The binder covered a surface of NAD(P)H-quinone oxidoreductase subunit O, from Thermosynechococcus vestitus, that ran from a short helix rich in leucine and alanine across to strands bearing aromatic and basic side chains. Aspartates lay in the adjoining loops.

Target sequence: MAIKKGDLVKVVAEKLANSLEALASDHRYPPYLFEGRGEVVDIRGDYAQIKFPVPTPTVWLRLDQLEVAQ

Starting antibody Fv: VH: EVQLVQSGAEVKKPGSSVKVSCKASGGTFSNLAISWVRQAPGQGLEWMGGIIIVFDTINYAQKFQGRVTITADESTSTAYMELSSLRSEDTAVYYCARDVMLFGKFAHPFVSWGQGTLVTVSS VL: NFMLTQPHSVSESPGKTVTISCTRSSGSIGSNSVYWYQQRPGSAPTTVIYRDDERASGVPDRFSGSIDSSSNSASLTISGLKTEDEADYYCQSSDTSVNAAVFGGGTKLTVL

The two are predicted to dock like this:
């Protein structure tokens, strides 16, 4: 059940929307966070580094805002 | 929620250094971002720098670059700000504040604040 | 690299409405979220408004935030003023190019 390197994951939109991160957002979450899957390329503490299939840099997201994609 | 408790007031001589502590409780320390903000008597708030603890990512305001050092000790859940080469205009209340990381970078809403630490620099 | 400019002081009577402006010197006010803090004498600041217009938990709904692109400014509006609202108010935004927080100069609100 634990998310690990190499897993495909997606953002759990409700958990991101109800987080401290949402208080910091300037209303411009990129749509690809919610529309696709990303690959976990690193994990550090309670954060995972995610590579989405877009030509943008990786992003760090909290593990509790992610779920394994089917 | 996360509470920030700072070290007590200090009186320092010009040319010395001060190291202010900020102990966090009520959360997972490594998940925090901590910023430091100062306020001279009768003046406004001024951001000095911050740390994203899990990544040991540290940003300093340009004004303080070279004089300020920000660190964290995970074993004691404590962040530190050290200001060197003190001058009388460094007399201020120094606050730590819980910051927020978004996508690996500071986002800078300050969601909770320590009680402040008065540092007085006098000869 | 921008500044946020606030009036030095504002005053108004209990029950009335006051608006505190926060004008950005360069770049668009809408480029970065604006936050508002209240600081009562002798106390640490507390957050009143997140993300331009979202009240922090426990903040009365007579506090509101807004953005005006035409004047390149944010505003904090306090209606139904109470003597307990007497405090210093700071706007703050981010310069994401250097990951720096930028505060306005602060506004002293007096309730007469």
């Amino acid at each position: 059940m634990a998310i690990k390197k190499g897993d495909l994951v997606k953002v759990v939109a409700e958990k991101l929307a109800n987080s401290l991160e949402a208080l910091a957002s300037d209303h411009r979450y990129p749509p690809y966070l919610f529309e696709g899957r990303g690959e976990v390329v690193d994990i550090r503490g309670d954060y995972a580094q995610i590579k989405f299939p877009v030509p943008t840099p990786t992003v760090w997201l909290r593990l509790d805002q992610l779920e394994v994609a089917q | 929620e996360v509470q920030l408790v700072q070290s007590g007031a200090e009186v320092k001589k010009p040319g010395s250094s001060v190291k202010v502590s900020c102990k966090a409780s009520g959360g997972t320390f490594s998940n925090l971002a901590i910023s430091w903000v100062r306020q001279a008597p009768g003046q406004g708030l001024e951001w000095m720098g911050g740390i994203i603890i899990v990544f040991d990512t540290i940003n300093y305001a340009q004004k303080f670059q070279g004089r300020v050092t920000i660190t964290a000790d995970e074993s004691t859940s404590t962040a530190y700000m050290e200001l060197s080469s003190l001058r009388s205009e460094d007399t201020a209340v120094y606050y730590c504040a819980r910051d927020v990381m978004l996508f690996g970078k500071f986002a800078h809403p300050f969601v909770s604040w320590g009680q402040g630490t008065l540092v007085t620099v006098s000869s | 690299n921008f500044m946020l400019t606030q009036p030095h002081s504002v005053s108004e009577s209990p029950g009335k409405t006051v608006t505190i402006s926060c004008t950005r010197s360069s770049g668009s006010i809408g480029s970065n979220s604006v936050y508002w803090y209240q600081q009562r004498p002798g106390s640490a600041p507390t957050t009143v408004i997140y993300r331009d217009d979202e009240r922090a938990s426990g903040v009365p709904d007579r506090f509101s935030g807004s953005i005006d692109s035409s004047s390149n400014s944010a505003s904090l509006t306090i209606s139904g003023l109470k003597t307990e609202d007497e405090a210093d108010y700071y706007c703050q935004s981010s310069d994401t190019s250097v990951n720096a927080a930028v505060f306005g100069g602060g506004t002293k609100l007096t309730v007469l």

The structures and binding effects below, however plausible, were computed rather than measured. The prefixes H: and L: mark the binder's heavy and light chains, each numbered sequentially, and unprefixed residues belong to the target. Each mutant was made from, and compared with, the best design so far, called the parent.

## Mutant 1

As far as binding the target went, changing H:valine 54 to aspartate and L:tyrosine 35 to tryptophan was predicted to be severely detrimental. No reliable complex emerged. H:Val54 had rested on Arg44 and Tyr47, while L:Tyr35 had grazed Leu23 and Ala24, so either the new charge or the added bulk may have been responsible.

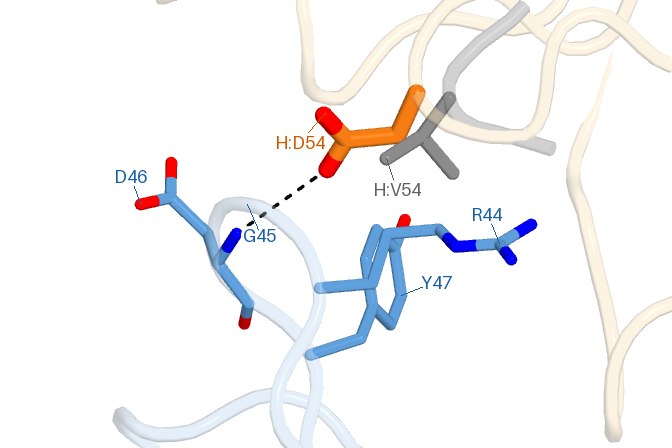
H:valine 54 to aspartate near Arg44 and Tyr47, with the old side chain gray, the new one orange and target residues blue. In every panel, a dashed line is a polar contact in that particular model; some don't hold up in repeat predictions, and the text doesn't count them.

## Mutant 2

For H:asparagine 31 to serine and H:valine 100 to isoleucine, the computed binding outlook was neutral, and the parent stayed. H:Ser31 kept the hydrogen bonds to Asp46 and Tyr47, and H:Ile100 still lay against Leu20, Glu21 and Ala24. Both conservative replacements apparently did the same work as the originals.

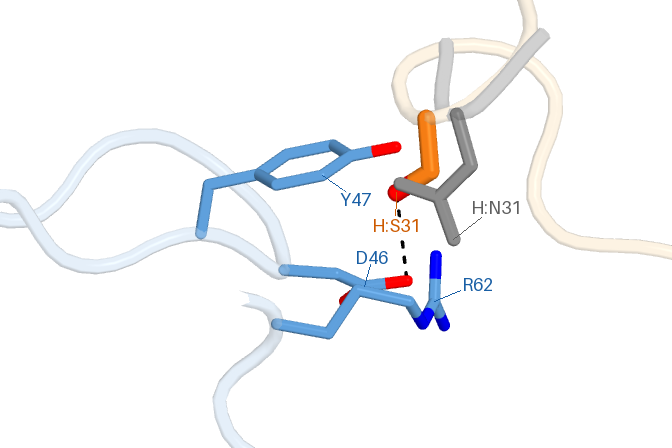
H:asparagine 31 to serine near Asp46, Tyr47 and Arg62.

## Mutant 3

Modeling suggested that, upon changing H:asparagine 31 to aspartate, H:valine 54 to isoleucine and H:leucine 102 to valine, the binder gained a little affinity. H:Asp31 formed a salt bridge with Arg62, perhaps partly offset by repulsion from nearby Asp46. H:Ile54 kept Arg44 but lost Tyr47, while H:Val102 touched Ala24 as well as Glu21. This mutant became the parent.

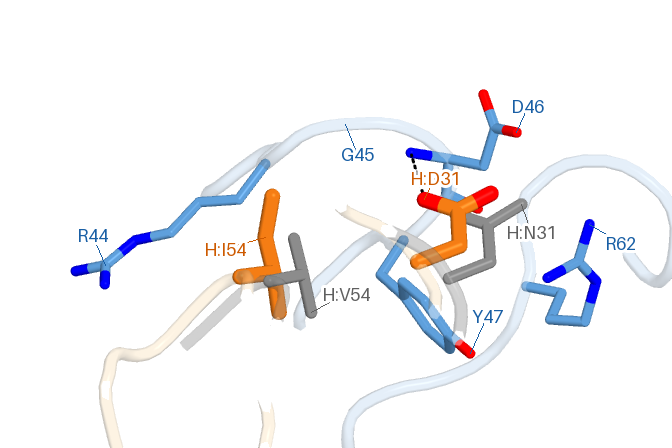
H:asparagine 31 to aspartate and H:valine 54 to isoleucine near Arg44, Asp46 and Arg62.

## Mutant 4

With H:threonine 28 changed to arginine and H:alanine 107 to serine, the binder was expected to bind about as tightly. H:Arg28 turned a glancing contact with Asp46 into a salt bridge, and H:Ser107 stayed against Ala24. The cost of stripping water from the charges may have cancelled their attraction. Neither replacement was kept.

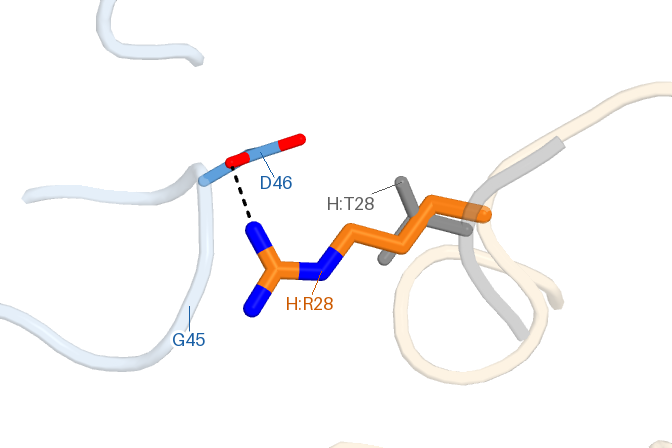
H:threonine 28 to arginine beside Gly45 and Asp46.

## Mutant 5

In terms of binding, changing H:phenylalanine 55 to tyrosine, L:tyrosine 35 to phenylalanine and L:glutamate 54 to phenylalanine was predicted to be very harmful. In the parent, H:Phe55 lay against Arg44 and Trp60, L:Tyr35 hydrogen-bonded to the Ala24 backbone, and L:Glu54 touched Leu23. Adding one hydroxyl or removing the other could have mattered, but the mutant could not be placed reliably enough to tell.

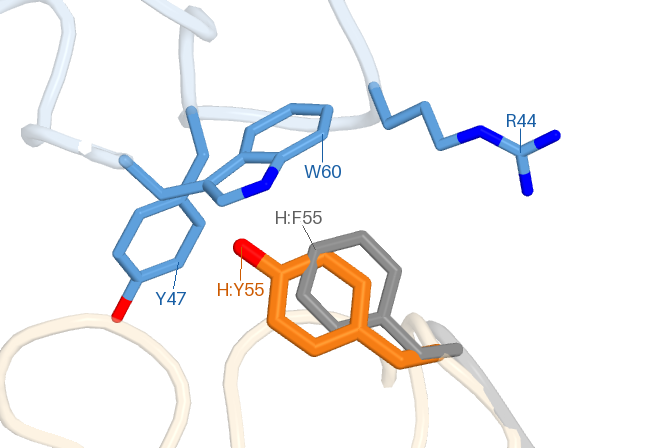
H:phenylalanine 55 to tyrosine near Arg44, Tyr47 and Trp60.

## Mutant 6

For H:aspartate 31 to leucine, H:phenylalanine 103 to threonine and H:valine 111 to methionine, the modeled outlook was strongly negative, with no convincing bound arrangement. H:Phe103 had nestled among Tyr29, Pro30, Leu33, Val59 and Leu61, a hydrophobic pocket that threonine probably could not fill. Losing the Arg62 salt bridge or disturbing H:Val111's contact with Leu20 may also have contributed.

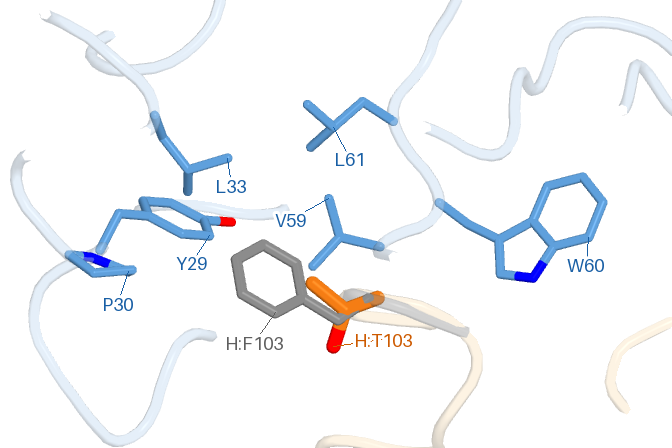
H:phenylalanine 103 to threonine among Tyr29, Leu33, Val59 and Leu61.

## Mutant 7

Modeling suggested that, after changing H:aspartate 31 to asparagine, H:valine 102 to asparagine and H:alanine 107 to serine, the binder roughly retained its affinity. The Arg62 salt bridge disappeared, but H:Asn102 hydrogen-bonded to Tyr29 and the Glu21 backbone, possibly compensating. H:Ser107 still met Ala24. The parent was unchanged.

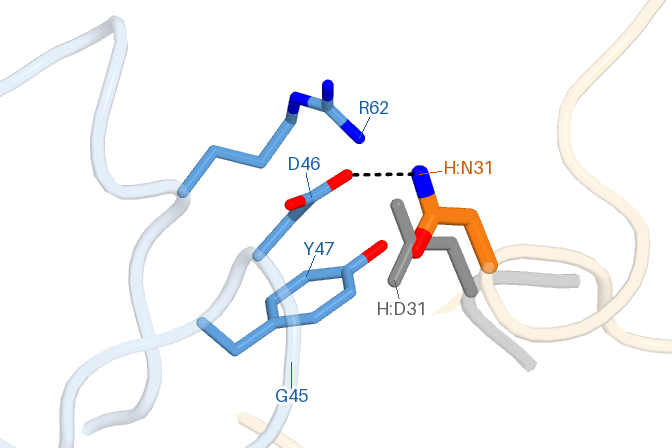
H:aspartate 31 to asparagine near Asp46, Tyr47 and Arg62.

## Mutant 8

With H:aspartate 31 changed to asparagine, H:valine 100 to lysine and L:arginine 51 to threonine, the binder was expected to bind far less tightly. No dependable structure resulted. Since H:Asn31 had been tolerated before, the likelier causes were a charge where H:Val100 had met Leu20, Glu21 and Ala24, or the shortening of L:Arg51, which had leaned on Leu23.

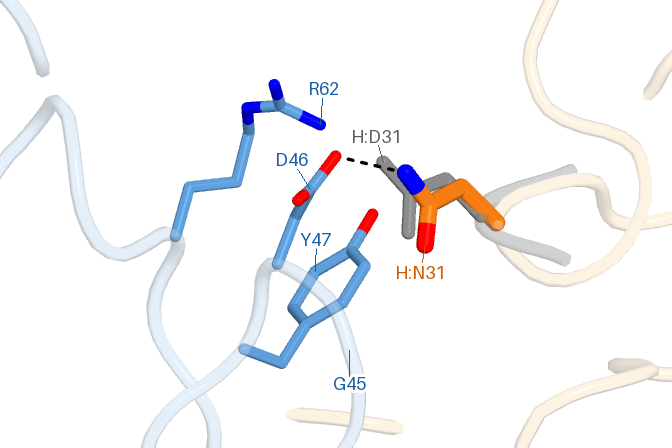
H:aspartate 31 to asparagine beside Gly45, Asp46, Tyr47 and Arg62.

## Mutant 9

As for binding, changing H:arginine 98 to phenylalanine, L:tyrosine 50 to valine and L:arginine 51 to glutamine was predicted to be highly detrimental. Both light-chain residues had covered Leu23, whereas H:Arg98 had only brushed Leu20. Exposing Leu23 was a plausible cause, although there was no trustworthy complex to inspect.

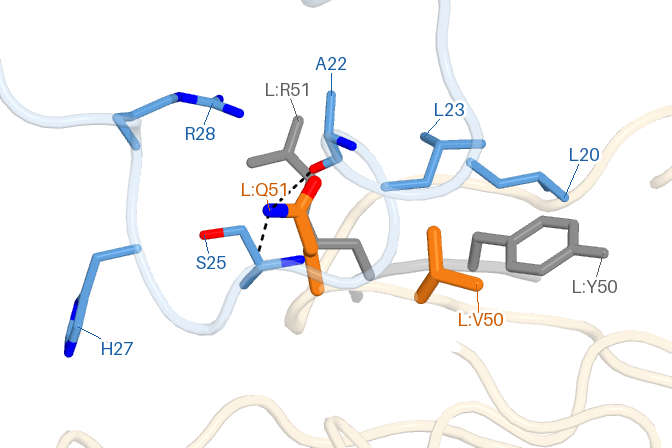
L:arginine 51 to glutamine and L:tyrosine 50 to valine near Ala22, Leu23 and Ser25.

## Mutant 10

For H:isoleucine 54 to valine, H:lysine 105 to valine and L:threonine 96 to serine, the predicted outlook was negative. Local contacts did not explain this: H:Val54 kept Arg44 and regained Tyr47, and the other two positions made little or no contact. Elsewhere, L:Tyr50 left Leu23 and H:Val111 left Leu20, suggesting an indirect loosening over the helix.

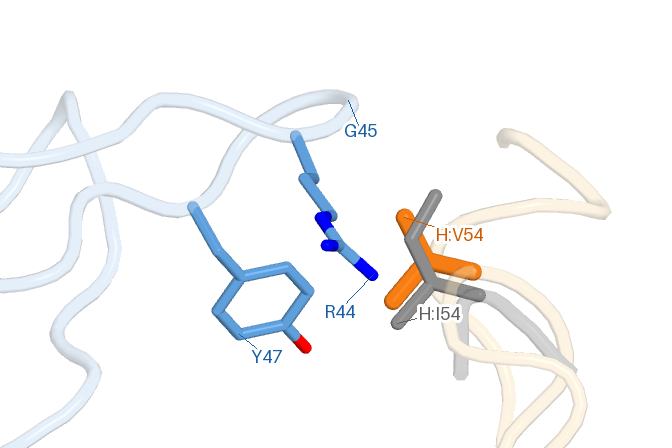
H:isoleucine 54 to valine near Arg44 and Tyr47.

## Mutant 11

Modeling indicated that, upon changing H:threonine 28 to arginine, H:proline 109 to leucine and L:threonine 96 to serine, the binder gained affinity. H:Leu109 reached both Leu23 and Ala24, where proline had met only Ala24. H:Arg28 paired with Asp46, and L:Ser96 made no lasting contact. Those two replacements had appeared earlier without a gain, which pointed to the leucine without isolating it. All three were carried forward.

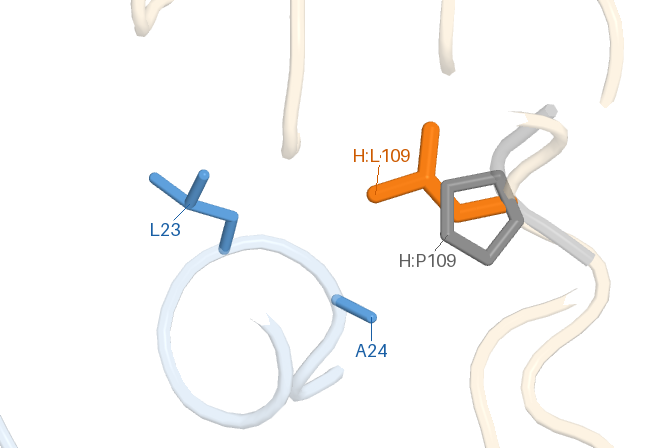
H:proline 109 to leucine beside Leu23 and Ala24.

## Mutant 12

With L:glycine 30 changed to histidine, L:asparagine 32 to lysine and L:serine 33 to arginine, the binder was expected to hold about as tightly. L:Lys32 gained a salt bridge with Asp26, but L:Arg33 lacked serine's side-chain hydrogen bond to that residue, perhaps an even trade. L:His30 did not engage the target consistently. The parent was retained.

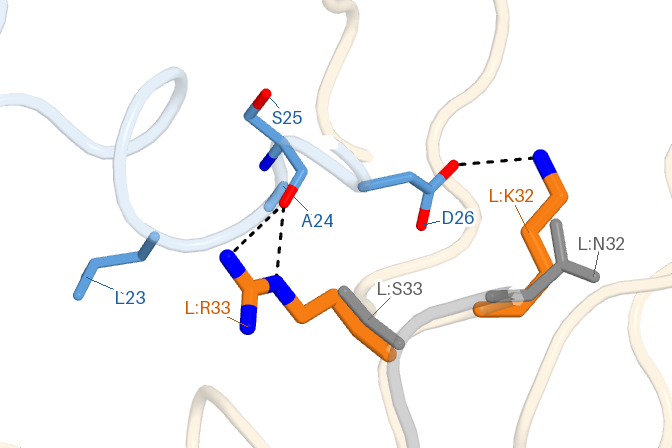
L:serine 33 to arginine and L:asparagine 32 to lysine near Ser25 and Asp26.

## Mutant 13

Where binding was concerned, changing H:arginine 98 to valine, L:asparagine 32 to lysine and L:tyrosine 50 to leucine was computed to be detrimental. L:Lys32 again paired with Asp26, and L:Leu50 still touched Leu23. However, H:Val98 and H:Val111 no longer held Leu20, and H:Asp31 lost its bridge to Arg62, losses that may have outweighed the new pair.

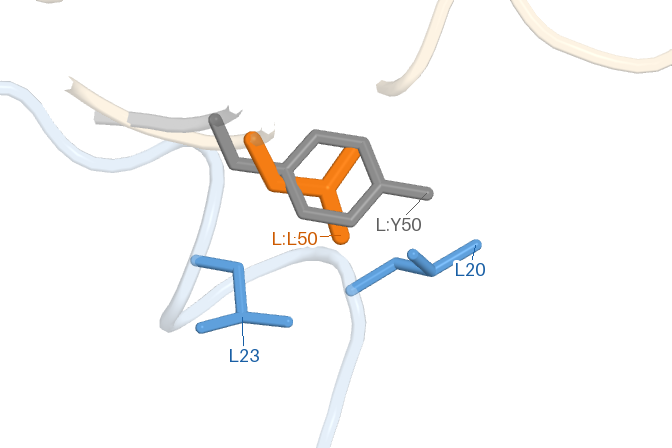
L:tyrosine 50 to leucine near Leu20 and Leu23.

## Mutant 14

For H:isoleucine 54 to methionine and L:asparagine 32 to arginine, the predicted outlook was positive. The flexible H:Met54 settled on Tyr47 instead of Arg44, and L:Arg32 formed a salt bridge with Asp26, which asparagine had scarcely reached. Either replacement could have supplied the gain, and both were kept.

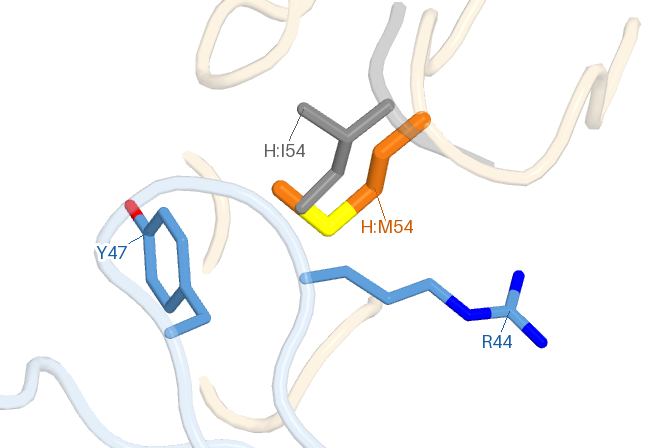
H:isoleucine 54 to methionine near Arg44 and Tyr47.

## What the target wanted

Mutant 14 was the best overall, predicted to bind far better than the starting design, with moderate confidence in its modeled interface. It had acquired H:Arg28, H:Asp31, H:Met54, H:Val102, H:Leu109 and L:Arg32.

Final sequence: VH: EVQLVQSGAEVKKPGSSVKVSCKASGGRFSDLAISWVRQAPGQGLEWMGGIIIMFDTINYAQKFQGRVTITADESTSTAYMELSSLRSEDTAVYYCARDVMVFGKFAHLFVSWGQGTLVTVSS VL: NFMLTQPHSVSESPGKTVTISCTRSSGSIGSRSVYWYQQRPGSAPTTVIYRDDERASGVPDRFSGSIDSSSNSASLTISGLKTEDEADYYCQSSDSSVNAAVFGGGTKLTVL

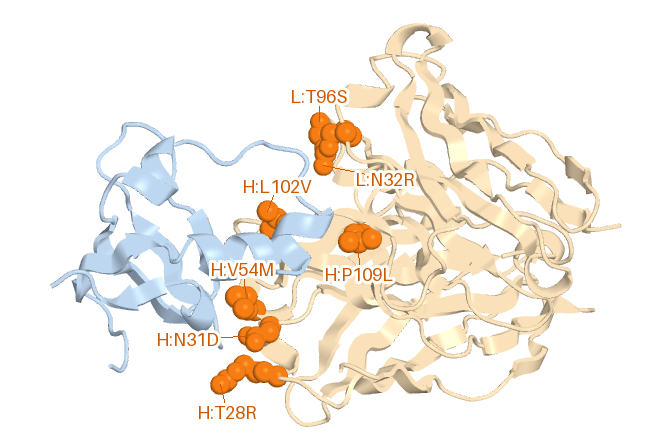
The final complex, with the target pale blue, the binder pale orange and side chains differing from the start as orange spheres.

Because replacements always came in groups, preferences at single positions remained inferences. The predictions favored a hydrophobic center: an aromatic H:Phe103 among Tyr29, Leu33, Val59 and Leu61, aliphatic H:Val100, H:Leu109 and H:Val111 along the helix, and L:Tyr50 and L:Arg51 over Leu23. On the strands, they favored H:Met54 and H:Met101 against Tyr47, and H:Phe55 against Arg44 and Trp60.

Around this center, the models preferred complementary charges, with H:Arg28 facing Asp46, H:Asp31 facing Arg62 and L:Arg32 facing Asp26, together with hydrogen bonds from L:Ser33 and L:Tyr35. An added salt bridge did not guarantee a predicted gain. The changes to avoid, judging from the poorest mutants, were new charges at H:54 or H:100, smaller side chains at H:103, L:50 or L:51, and altered rings at H:55 or L:35.